# Changing an antibody Fv against a Cannabis gag domain

The starting design is an antibody Fv modelled against a retrotransposon gag domain-containing protein from Cannabis sativa. All structures and binding changes here come from computation, not experiment.

Target sequence: MLGQIVGFTTAAEIWVSLERTYSAASFARSSDFRTALQNLKKDELSASAYLQKLKTLCNTLASVGEPISSQEHLTYLLNGLGPEYNAFVTPILARPVKPTIEEVYTPFFSAMKPV

Starting design: VH: DVQLVESGGGLVQPGGSLRLSCTVSGININNYIMTWVRQAPGKGLEYIGYIDDDGDTNYADSVKGRFTISKDTSKNTVYLQMNSLRAEDTAVYYCAREIPVTLSFDLWGQGTLVTVSS VL: DIQMTQSPSTLSASVGDRVTITCQSSQNLASEFVLSWYQQKPGKAPKLLIYWASVLQSGVPSRFSGSGSGTEFTLTISSLQPDDFATYYCAGLDSSQRHTFGQGTKLEIK

Computed backbone of the complex, before any changes:
């Protein structure tokens, strides 16, 4: 039997289900997309794969009329990184001005190494 | 085309006051921490202080109580008000932009010279 | 409330040499991601070389590299070029949310 499905697999399953019912009530679809977004983790993904999955979920929310703010987008990104990125995340979050989402999407993210 | 331009430097007597300006073009200063850094002649760089997007400030101990950083968002300009000036405040004063994700200063102005001398 | 101490204060080297500059903080930095390096030529503003202790700023030649963590960080130039004749500064961000610069290392060509 397949063991526990890691968060990213669960997000993909929810995503496929929502696409199949996309003509249904847009509130129900956006809630499921937001749940998938909250559950997305980098885990074993490369930085670029993680960022692409995140971008795809955010773009889908926008396409159903429920765009998230740049700050909310950044929050989902940072929360899904996991504790091995705390050396990177903690100093950024301590500053009064946070990066834009575009600053984090640059190739710099793929060059980072977990501590 | 992003530029930071300091102005207002000059000669001032000990105990006097001077206000420096950092006029910024090409970016909105409210998206960044804007920082003042000085360099005494022949010496290294010294952090002075910053102003954030909300107008909150942070100062080096050497200037607390004498220097005040402010901004005018309508003019996209950062100010350094310097009071009770001393000879040791003689320096080139730079403004710099901090990039939030890198925590580093990627853009600097050309600097403006302040000379405190009788 | 940290001090950043660079060594050496002055370094003489020839074109083609490998040079190393050290930056030491009086206390552990929060992480290497708060450490940056700057180059300054006479009469010019500083120029960012390296951020996150080891990542090159756009447009910086690949002969520059950085490393380190905790209290000790290094800047290395693998093959010194005439354009590298300058003063170099490290900067760290302390727990009081203030940047502190090292005193500088002047790199002179023999």
């Amino acid at each position: 039997m397949l063991g526990q499905i890691v968060g990213f697999t669960t997000a993909a399953e929810i995503w496929v289900s929502l696409e199949r019912t996309y003509s249904a009530a847009s509130f129900a679809r956006s809630s499921d997309f937001r749940t998938a977004l909250q559950n997305l983790k980098k885990d074993e993904l490369s930085a670029s794969a993680y960022l692409q999955k995140l971008k795809t979920l955010c773009n889908t929310l926008a396409s159903v009329g429920e765009p998230i703010s740049s700050q909310e987008h950044l929050t989902y990104l940072l929360n899904g990184l996991g504790p091995e990125y705390n050396a990177f995340v903690t100093p950024i979050l301590a500053r009064p001005v946070k990066p834009t989402i575009e600053e984090v999407y640059t190739p710099f993210f793929s060059a980072m190494k977990p501590v | 085309d992003v530029q930071l331009v300091e102005s207002g430097g000059g000669l001032v007597q000990p105990g006097g006051s001077l206000r420096l300006s950092c006029t910024v073009s090409g970016i909105n200063i409210n998206n960044y921490i804007m920082t003042w850094v000085r360099q005494a002649p022949g010496k290294g760089l010294e952090y002075i202080g910053y102003i954030d997007d909300d107008g909150d400030t942070n100062y080096a101990d050497s200037v607390k109580g004498r220097f005040t950083i402010s901004k005018d968002t309508s003019k996209n300009t950062v100010y350094l008000q310097m009071n009770s000036l001393r000879a040791e405040d003689t320096a080139v004063y730079y403004c710099a932009r901090e990039i939030p994700v890198t925590l580093s200063f990627d853009l600097w102005g050309q600097g403006t010279l302040v000379t405190v001398s009788s | 409330d940290i001090q950043m101490t660079q060594s050496p204060s002055t370094l003489s080297a020839s074109v083609g040499d490998r040079v190393t500059i050290t930056c030491q903080s009086s206390q552990n930095l929060a992480s290497e991601f708060v450490l940056s390096w700057y180059q300054q030529k006479p009469g010019k503003a500083p120029k960012l070389l390296i951020y996150w202790a080891s990542v090159l700023q756009s447009g910086v030649p690949s002969r520059f590299s950085g490393s380190g963590s905790g209290t000790e960080f290094t800047l290395t130039i693998s093959s010194l070029q005439p354009d590298d004749f300058a003063t170099y500064y490290c900067a760290g961000l302390d727990s009081s949310q203030r940047h502190t610069f090292g005193q500088g290392t002047k790199l002179e060509i023999k």

Numbering is sequential along each chain, and binder residues are marked VH or VL. The heavy chain surrounds the target's R95–P99 loop, where VH E98 forms a salt bridge with R95 and VL Q97 adds hydrogen bonds. VL S31, F33, V34 and W52 cover a patch comprising target A87, F88, P91 and M112. Each mutant is compared with the template, the best design so far.

## VH V101->G and VL V55->I

Problem: How does VH V101->G in CDR-H3 fare with VL V55->I in CDR-L2?

Solution: The mutant is expected to be a weaker binder, with no reliable pose. VH V101 rests against target F88, P99 and V104, while VL V55 has no consistent partner. Glycine gives up that nonpolar side chain, but either change could be responsible.

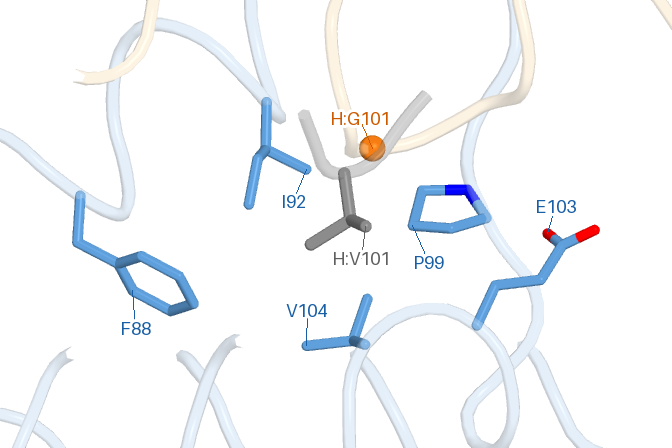
VH V101->G near target F88, P99 and V104, with old side chains gray, new ones orange and target residues blue. Each close-up shows one of several predicted models, with close polar atoms joined by dashes; the description keeps to bonds found in a majority of the models.

## VH N58->Q and VH I99->H

Problem: What follows from VH N58->Q together with VH I99->H in CDR-H3?

Solution: The modelled interface improves, making this the template. VH position 58 has no lasting contact either way. Unlike isoleucine, VH H99 grazes target E103, and VH Y32 gains a hydrogen bond to it. Polar company may suit that acid, offsetting lost packing of VH P100 on target V97 and K98 and of VH L103 on R95.

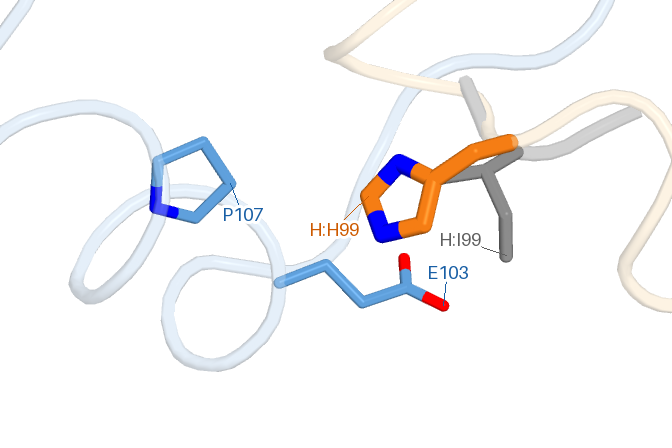
VH I99->H beside target E103 and P107.

## VH I33->R and VH V101->T

Problem: What happens with VH I33->R in CDR-H1 and VH V101->T?

Solution: The pair is predicted to diminish binding sharply, and the pose becomes uncertain. VH I33 lies against target R95, P96 and V97, where arginine would bring like charges together. Threonine puts a hydroxyl into VH V101's largely nonpolar surroundings, including target F88, V104 and P107.

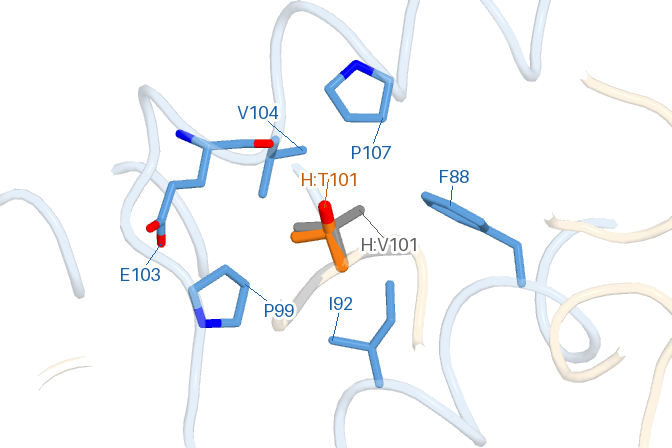
VH V101->T, overlaid on the earlier pose, near target F88, V104 and P107.

## VH P100->H and VL Q97->E

Problem: How do VH P100->H and VL Q97->E, in the two CDR3 loops, compare with the template?

Solution: They come out far behind in the prediction, without a dependable pose. VH P100 meets target P99 and probably stiffens its own loop. VL Q97 makes two hydrogen bonds with target R95. Glutamate might seem suited to arginine, but it cannot donate a hydrogen bond as the amide can.

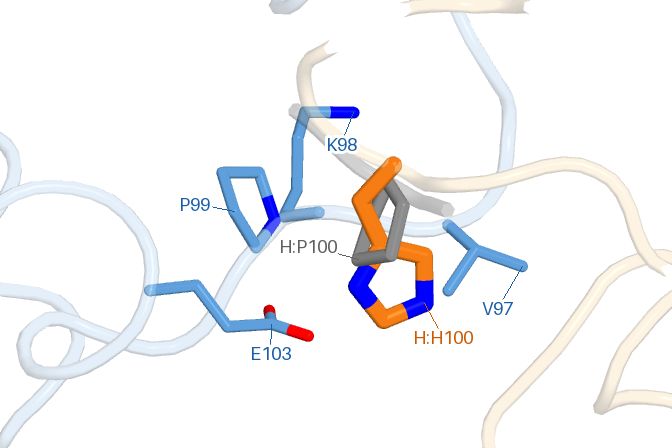
VH P100->H with target V97, K98, P99 and E103.

## VL S31->G and VL Q97->D

Problem: What is the effect of VL S31->G in CDR-L1 plus VL Q97->D?

Solution: A much weaker binder is expected, and no trustworthy pose emerges. Glycine removes the hydroxyl of VL S31, a residue hydrogen-bonded to the target's A87 backbone. Aspartate is shorter than VL Q97 and may miss its bonds to target R95. Neither acid has helped here, though each came with another change.

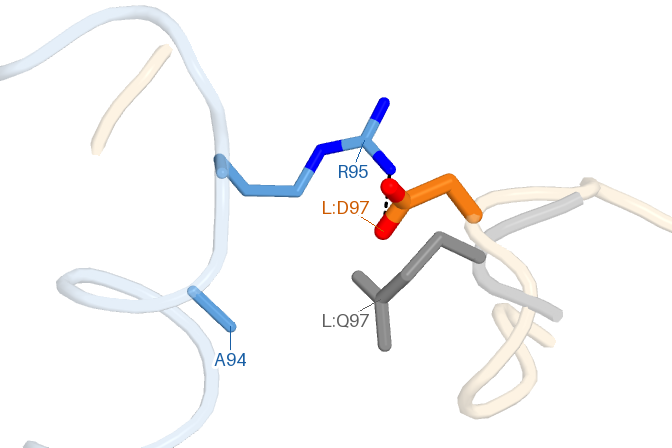
VL Q97->D beside target A94 and R95.

## VH D54->E and VL F33->T

Problem: Where does VH D54->E in CDR-H2, with VL F33->T in CDR-L1, leave the design?

Solution: The combination is predicted to boost binding and becomes the template. VH position 54 still lacks a regular partner. VL T33 keeps phenylalanine's packing on target A87 and F88 and adds a hydrogen bond to the A87 backbone, a plausible source of the gain. VH L103 regains target R95 as VH I33 loses it, and VL S31 reaches P91.

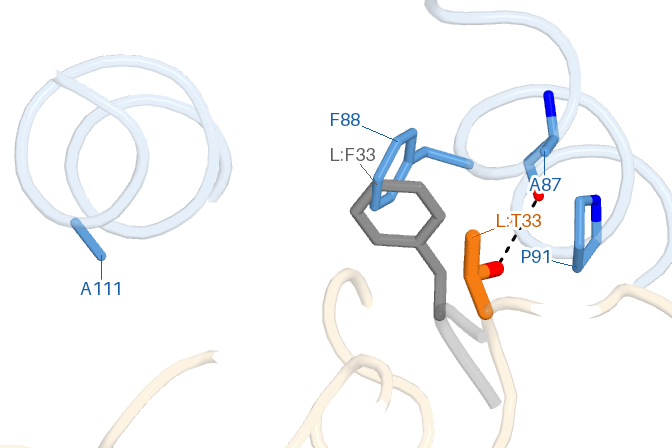
VL F33->T against target A87, F88 and P91.

## VL S31->F and VL T33->W

Problem: What do two aromatics, VL S31->F and VL T33->W, do in CDR-L1?

Solution: The modelled interface deteriorates badly, leaving no settled pose. Both original residues hydrogen-bond to the target's A87 backbone. Large rings remove their hydroxyls and probably crowd the helix.

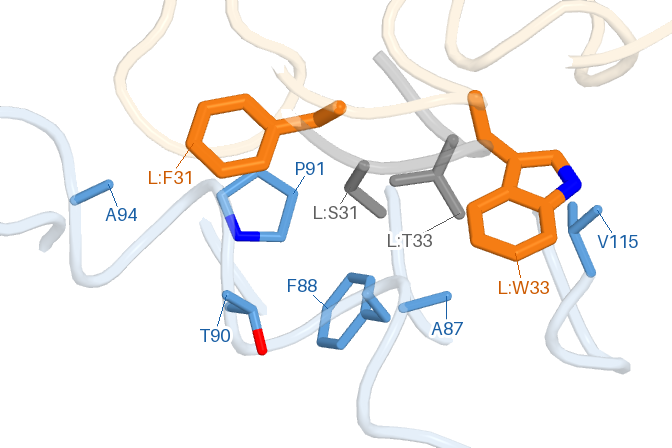
VL S31->F and VL T33->W near target A87, F88 and P91.

## VH L103->A and VL Y51->D

Problem: How does VH L103->A perform with the framework change VL Y51->D?

Solution: This mutant falls far behind in the prediction and cannot be placed reliably. VH L103 spans target P91 and R95, probably beyond alanine's reach. VL Y51 brushes target P107 and A111, nonpolar residues that offer aspartate no countercharge.

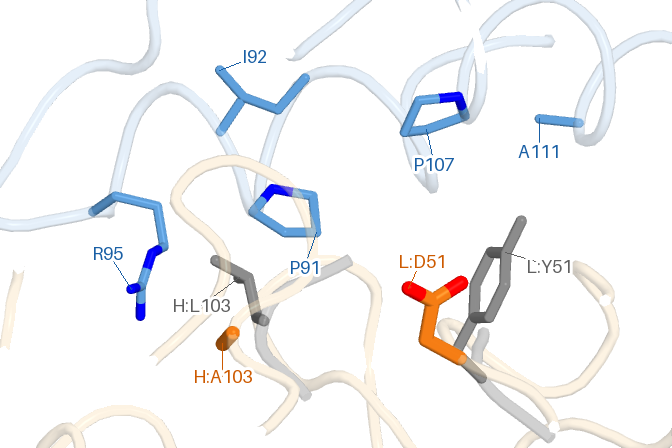
VH L103->A and VL Y51->D with target P91, R95, P107 and A111.

## VH Y50->F and VH D53->L

Problem: What comes of making CDR-H2 more hydrophobic through VH Y50->F and VH D53->L?

Solution: Predicted binding drops steeply, and the pose is unresolved. VH Y50 only skims target R95 and P96, while VH D53 leans on V97. Leucine would seem a good neighbor for valine, so the contacts do not explain this result.

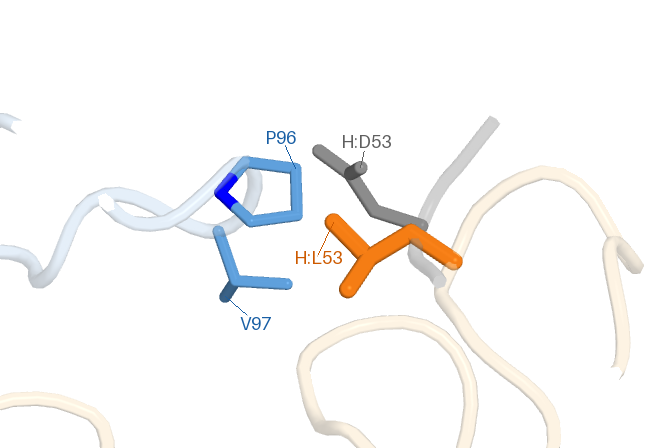
VH D53->L beside target P96 and V97.

## VH Y50->L and VH D52->F

Problem: How does the same loop respond to VH Y50->L and VH D52->F?

Solution: The mutant is expected to be a far weaker binder. VH F52 touches target P96 as aspartate does, but VH L50 retains only the faint R95 contact. VH I33 loses target P96, and VH V101 loses E103. The new ring may displace neighboring packing.

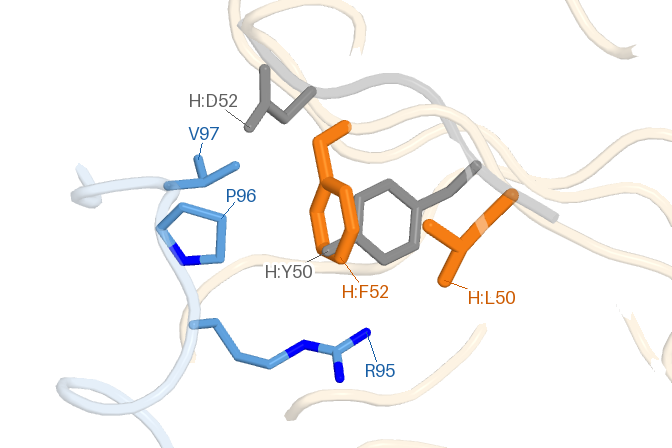
VH D52->F and VH Y50->L around target R95, P96 and V97.

## VH N31->Y and VL Y51->D

Problem: What results when VH N31->Y in CDR-H1 accompanies VL Y51->D?

Solution: Binding is predicted to diminish greatly, with no credible pose. VH N31 just reaches target V97, where tyrosine adds bulk. Both mutants carrying VL D51 fare poorly, suggesting that charge is unwelcome beside target P107 and A111.

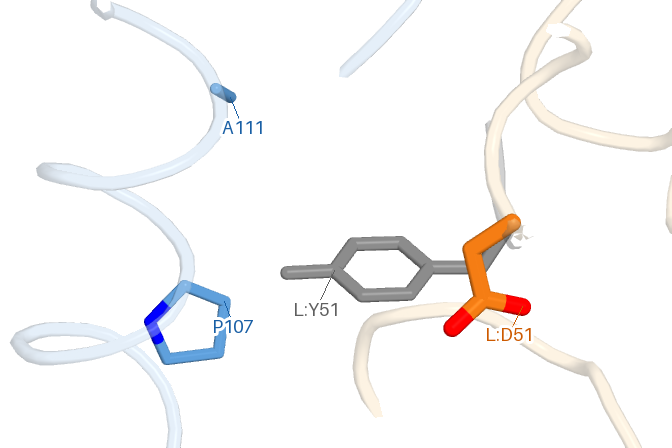
VL Y51->D near target P107 and A111.

## VH V101->G and VL W52->M

Problem: How does VH V101->G fare alongside VL W52->M in CDR-L2?

Solution: The pair comes out ahead in the prediction and is the new template. Valine's packing on target P99, E103, V104, P107 and F108 gives way to light contacts with I92, P99, E103 and P107. VL M52 keeps target P107 and trades F88, F108 and M112 for A111. VH P100 gains target V97, K98 and E103, so less bulk may let CDR-H3 settle differently. The earlier glycine mutant had another partner and template, so its value may depend on context.

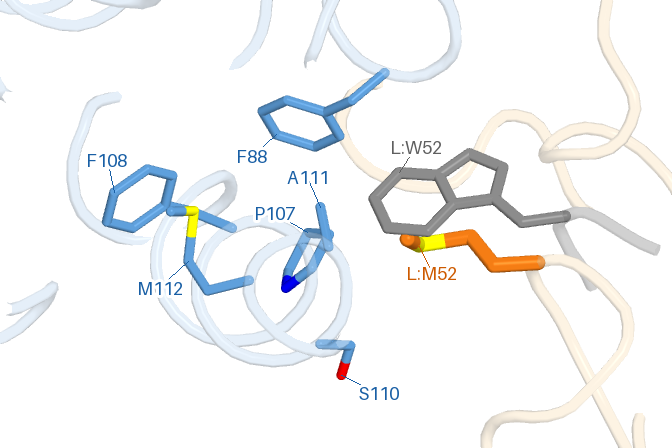
VL W52->M among target F88, P107, F108, A111 and M112.

## VH Y32->P and VL L93->G

Problem: What happens with VH Y32->P in CDR-H1 and VL L93->G in CDR-L3?

Solution: The modelled interface deteriorates severely, and the placement is doubtful. Proline cannot reproduce VH Y32's hydrogen bond to target E103, and glycine removes the leucine lying against target R95. Both could also reshape their loops.

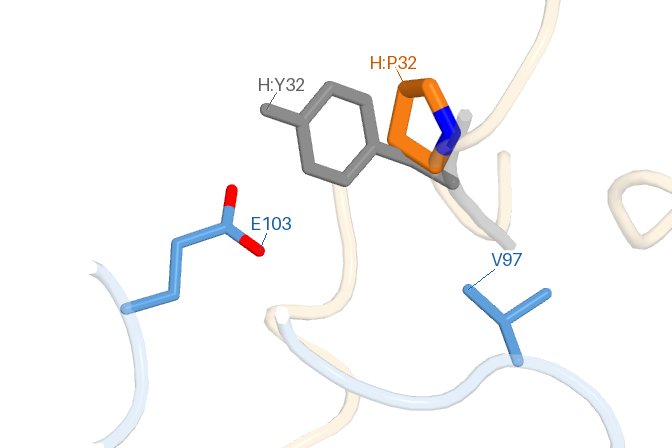
VH Y32->P, overlaid on the earlier pose, with target V97 and E103.

## VH E98->D and VL V55->I

Problem: What do the conservative changes VH E98->D and VL V55->I bring?

Solution: They come out behind in the prediction. The salt bridge to target R95 survives, as does VL position 55's contact with S110. VL Y51 and Q97 gain packing, but VH P100 loses target E103, VH T102 loses P107 and VL M52 loses A111. The shorter acid may shift CDR-H3, although isoleucine also featured in an earlier predicted setback.

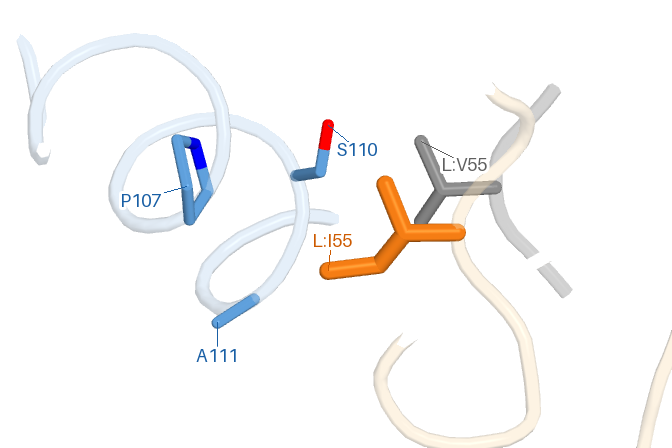
VL V55->I near target P107, S110 and A111.

## VH L103->A and VL S31->F

Problem: How do VH L103->A and VL S31->F behave together?

Solution: A much weaker binder is expected, with no convincing pose. Both original residues contact target P91. Alanine likely leaves a gap there and at R95, while phenylalanine sacrifices the serine that hydrogen-bonds to A87.

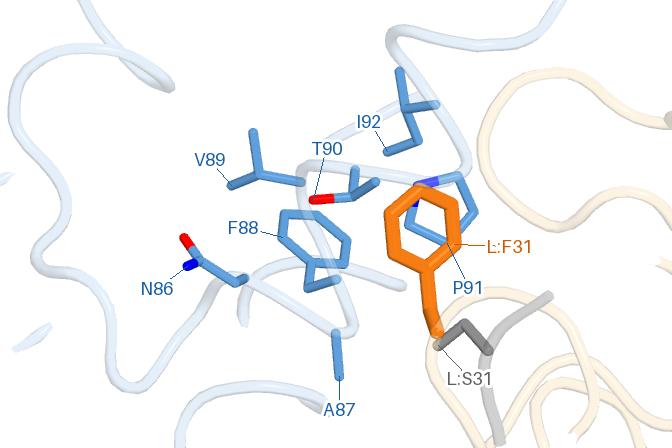
VL S31->F, overlaid on the earlier pose, by target A87, T90 and P91.

## The resulting design

The best design carries VH D54->E, N58->Q, I99->H and V101->G, with VL F33->T and W52->M. It comes out far ahead of the start in the prediction, with moderate confidence in its interface.

Final design: VH: DVQLVESGGGLVQPGGSLRLSCTVSGININNYIMTWVRQAPGKGLEYIGYIDDEGDTQYADSVKGRFTISKDTSKNTVYLQMNSLRAEDTAVYYCAREHPGTLSFDLWGQGTLVTVSS VL: DIQMTQSPSTLSASVGDRVTITCQSSQNLASETVLSWYQQKPGKAPKLLIYMASVLQSGVPSRFSGSGSGTEFTLTISSLQPDDFATYYCAGLDSSQRHTFGQGTKLEIK

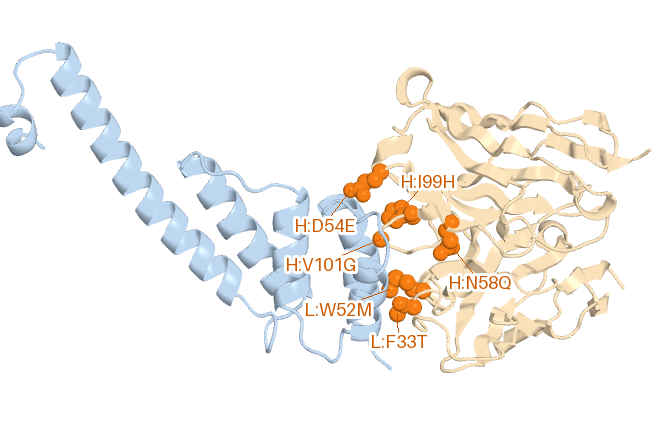
The whole final complex, with the target pale blue, the binder pale orange and changed side chains as orange spheres.

## What the target wants

Because changes came in pairs, individual preferences are inferences. The predictions favor surrounding target R95 with the acid VH E98, the amide VL Q97 and the leucines VH L103 and VL L93. They favor small hydroxyl side chains at VL 31 and 33 for the A87 backbone, and polar rings at VH 32 and 99 for E103. VH I33, D52, D53 and P100 cover the target's P96–P99 stretch, while VH G101 with flexible VL M52 suits the surface around P107.

They disfavor aromatics at VL 31 and 33, acids at VL 51 and 97, arginine at VH 33, hydrophobic replacements for VH D52 and D53, and trimming the leucines around R95.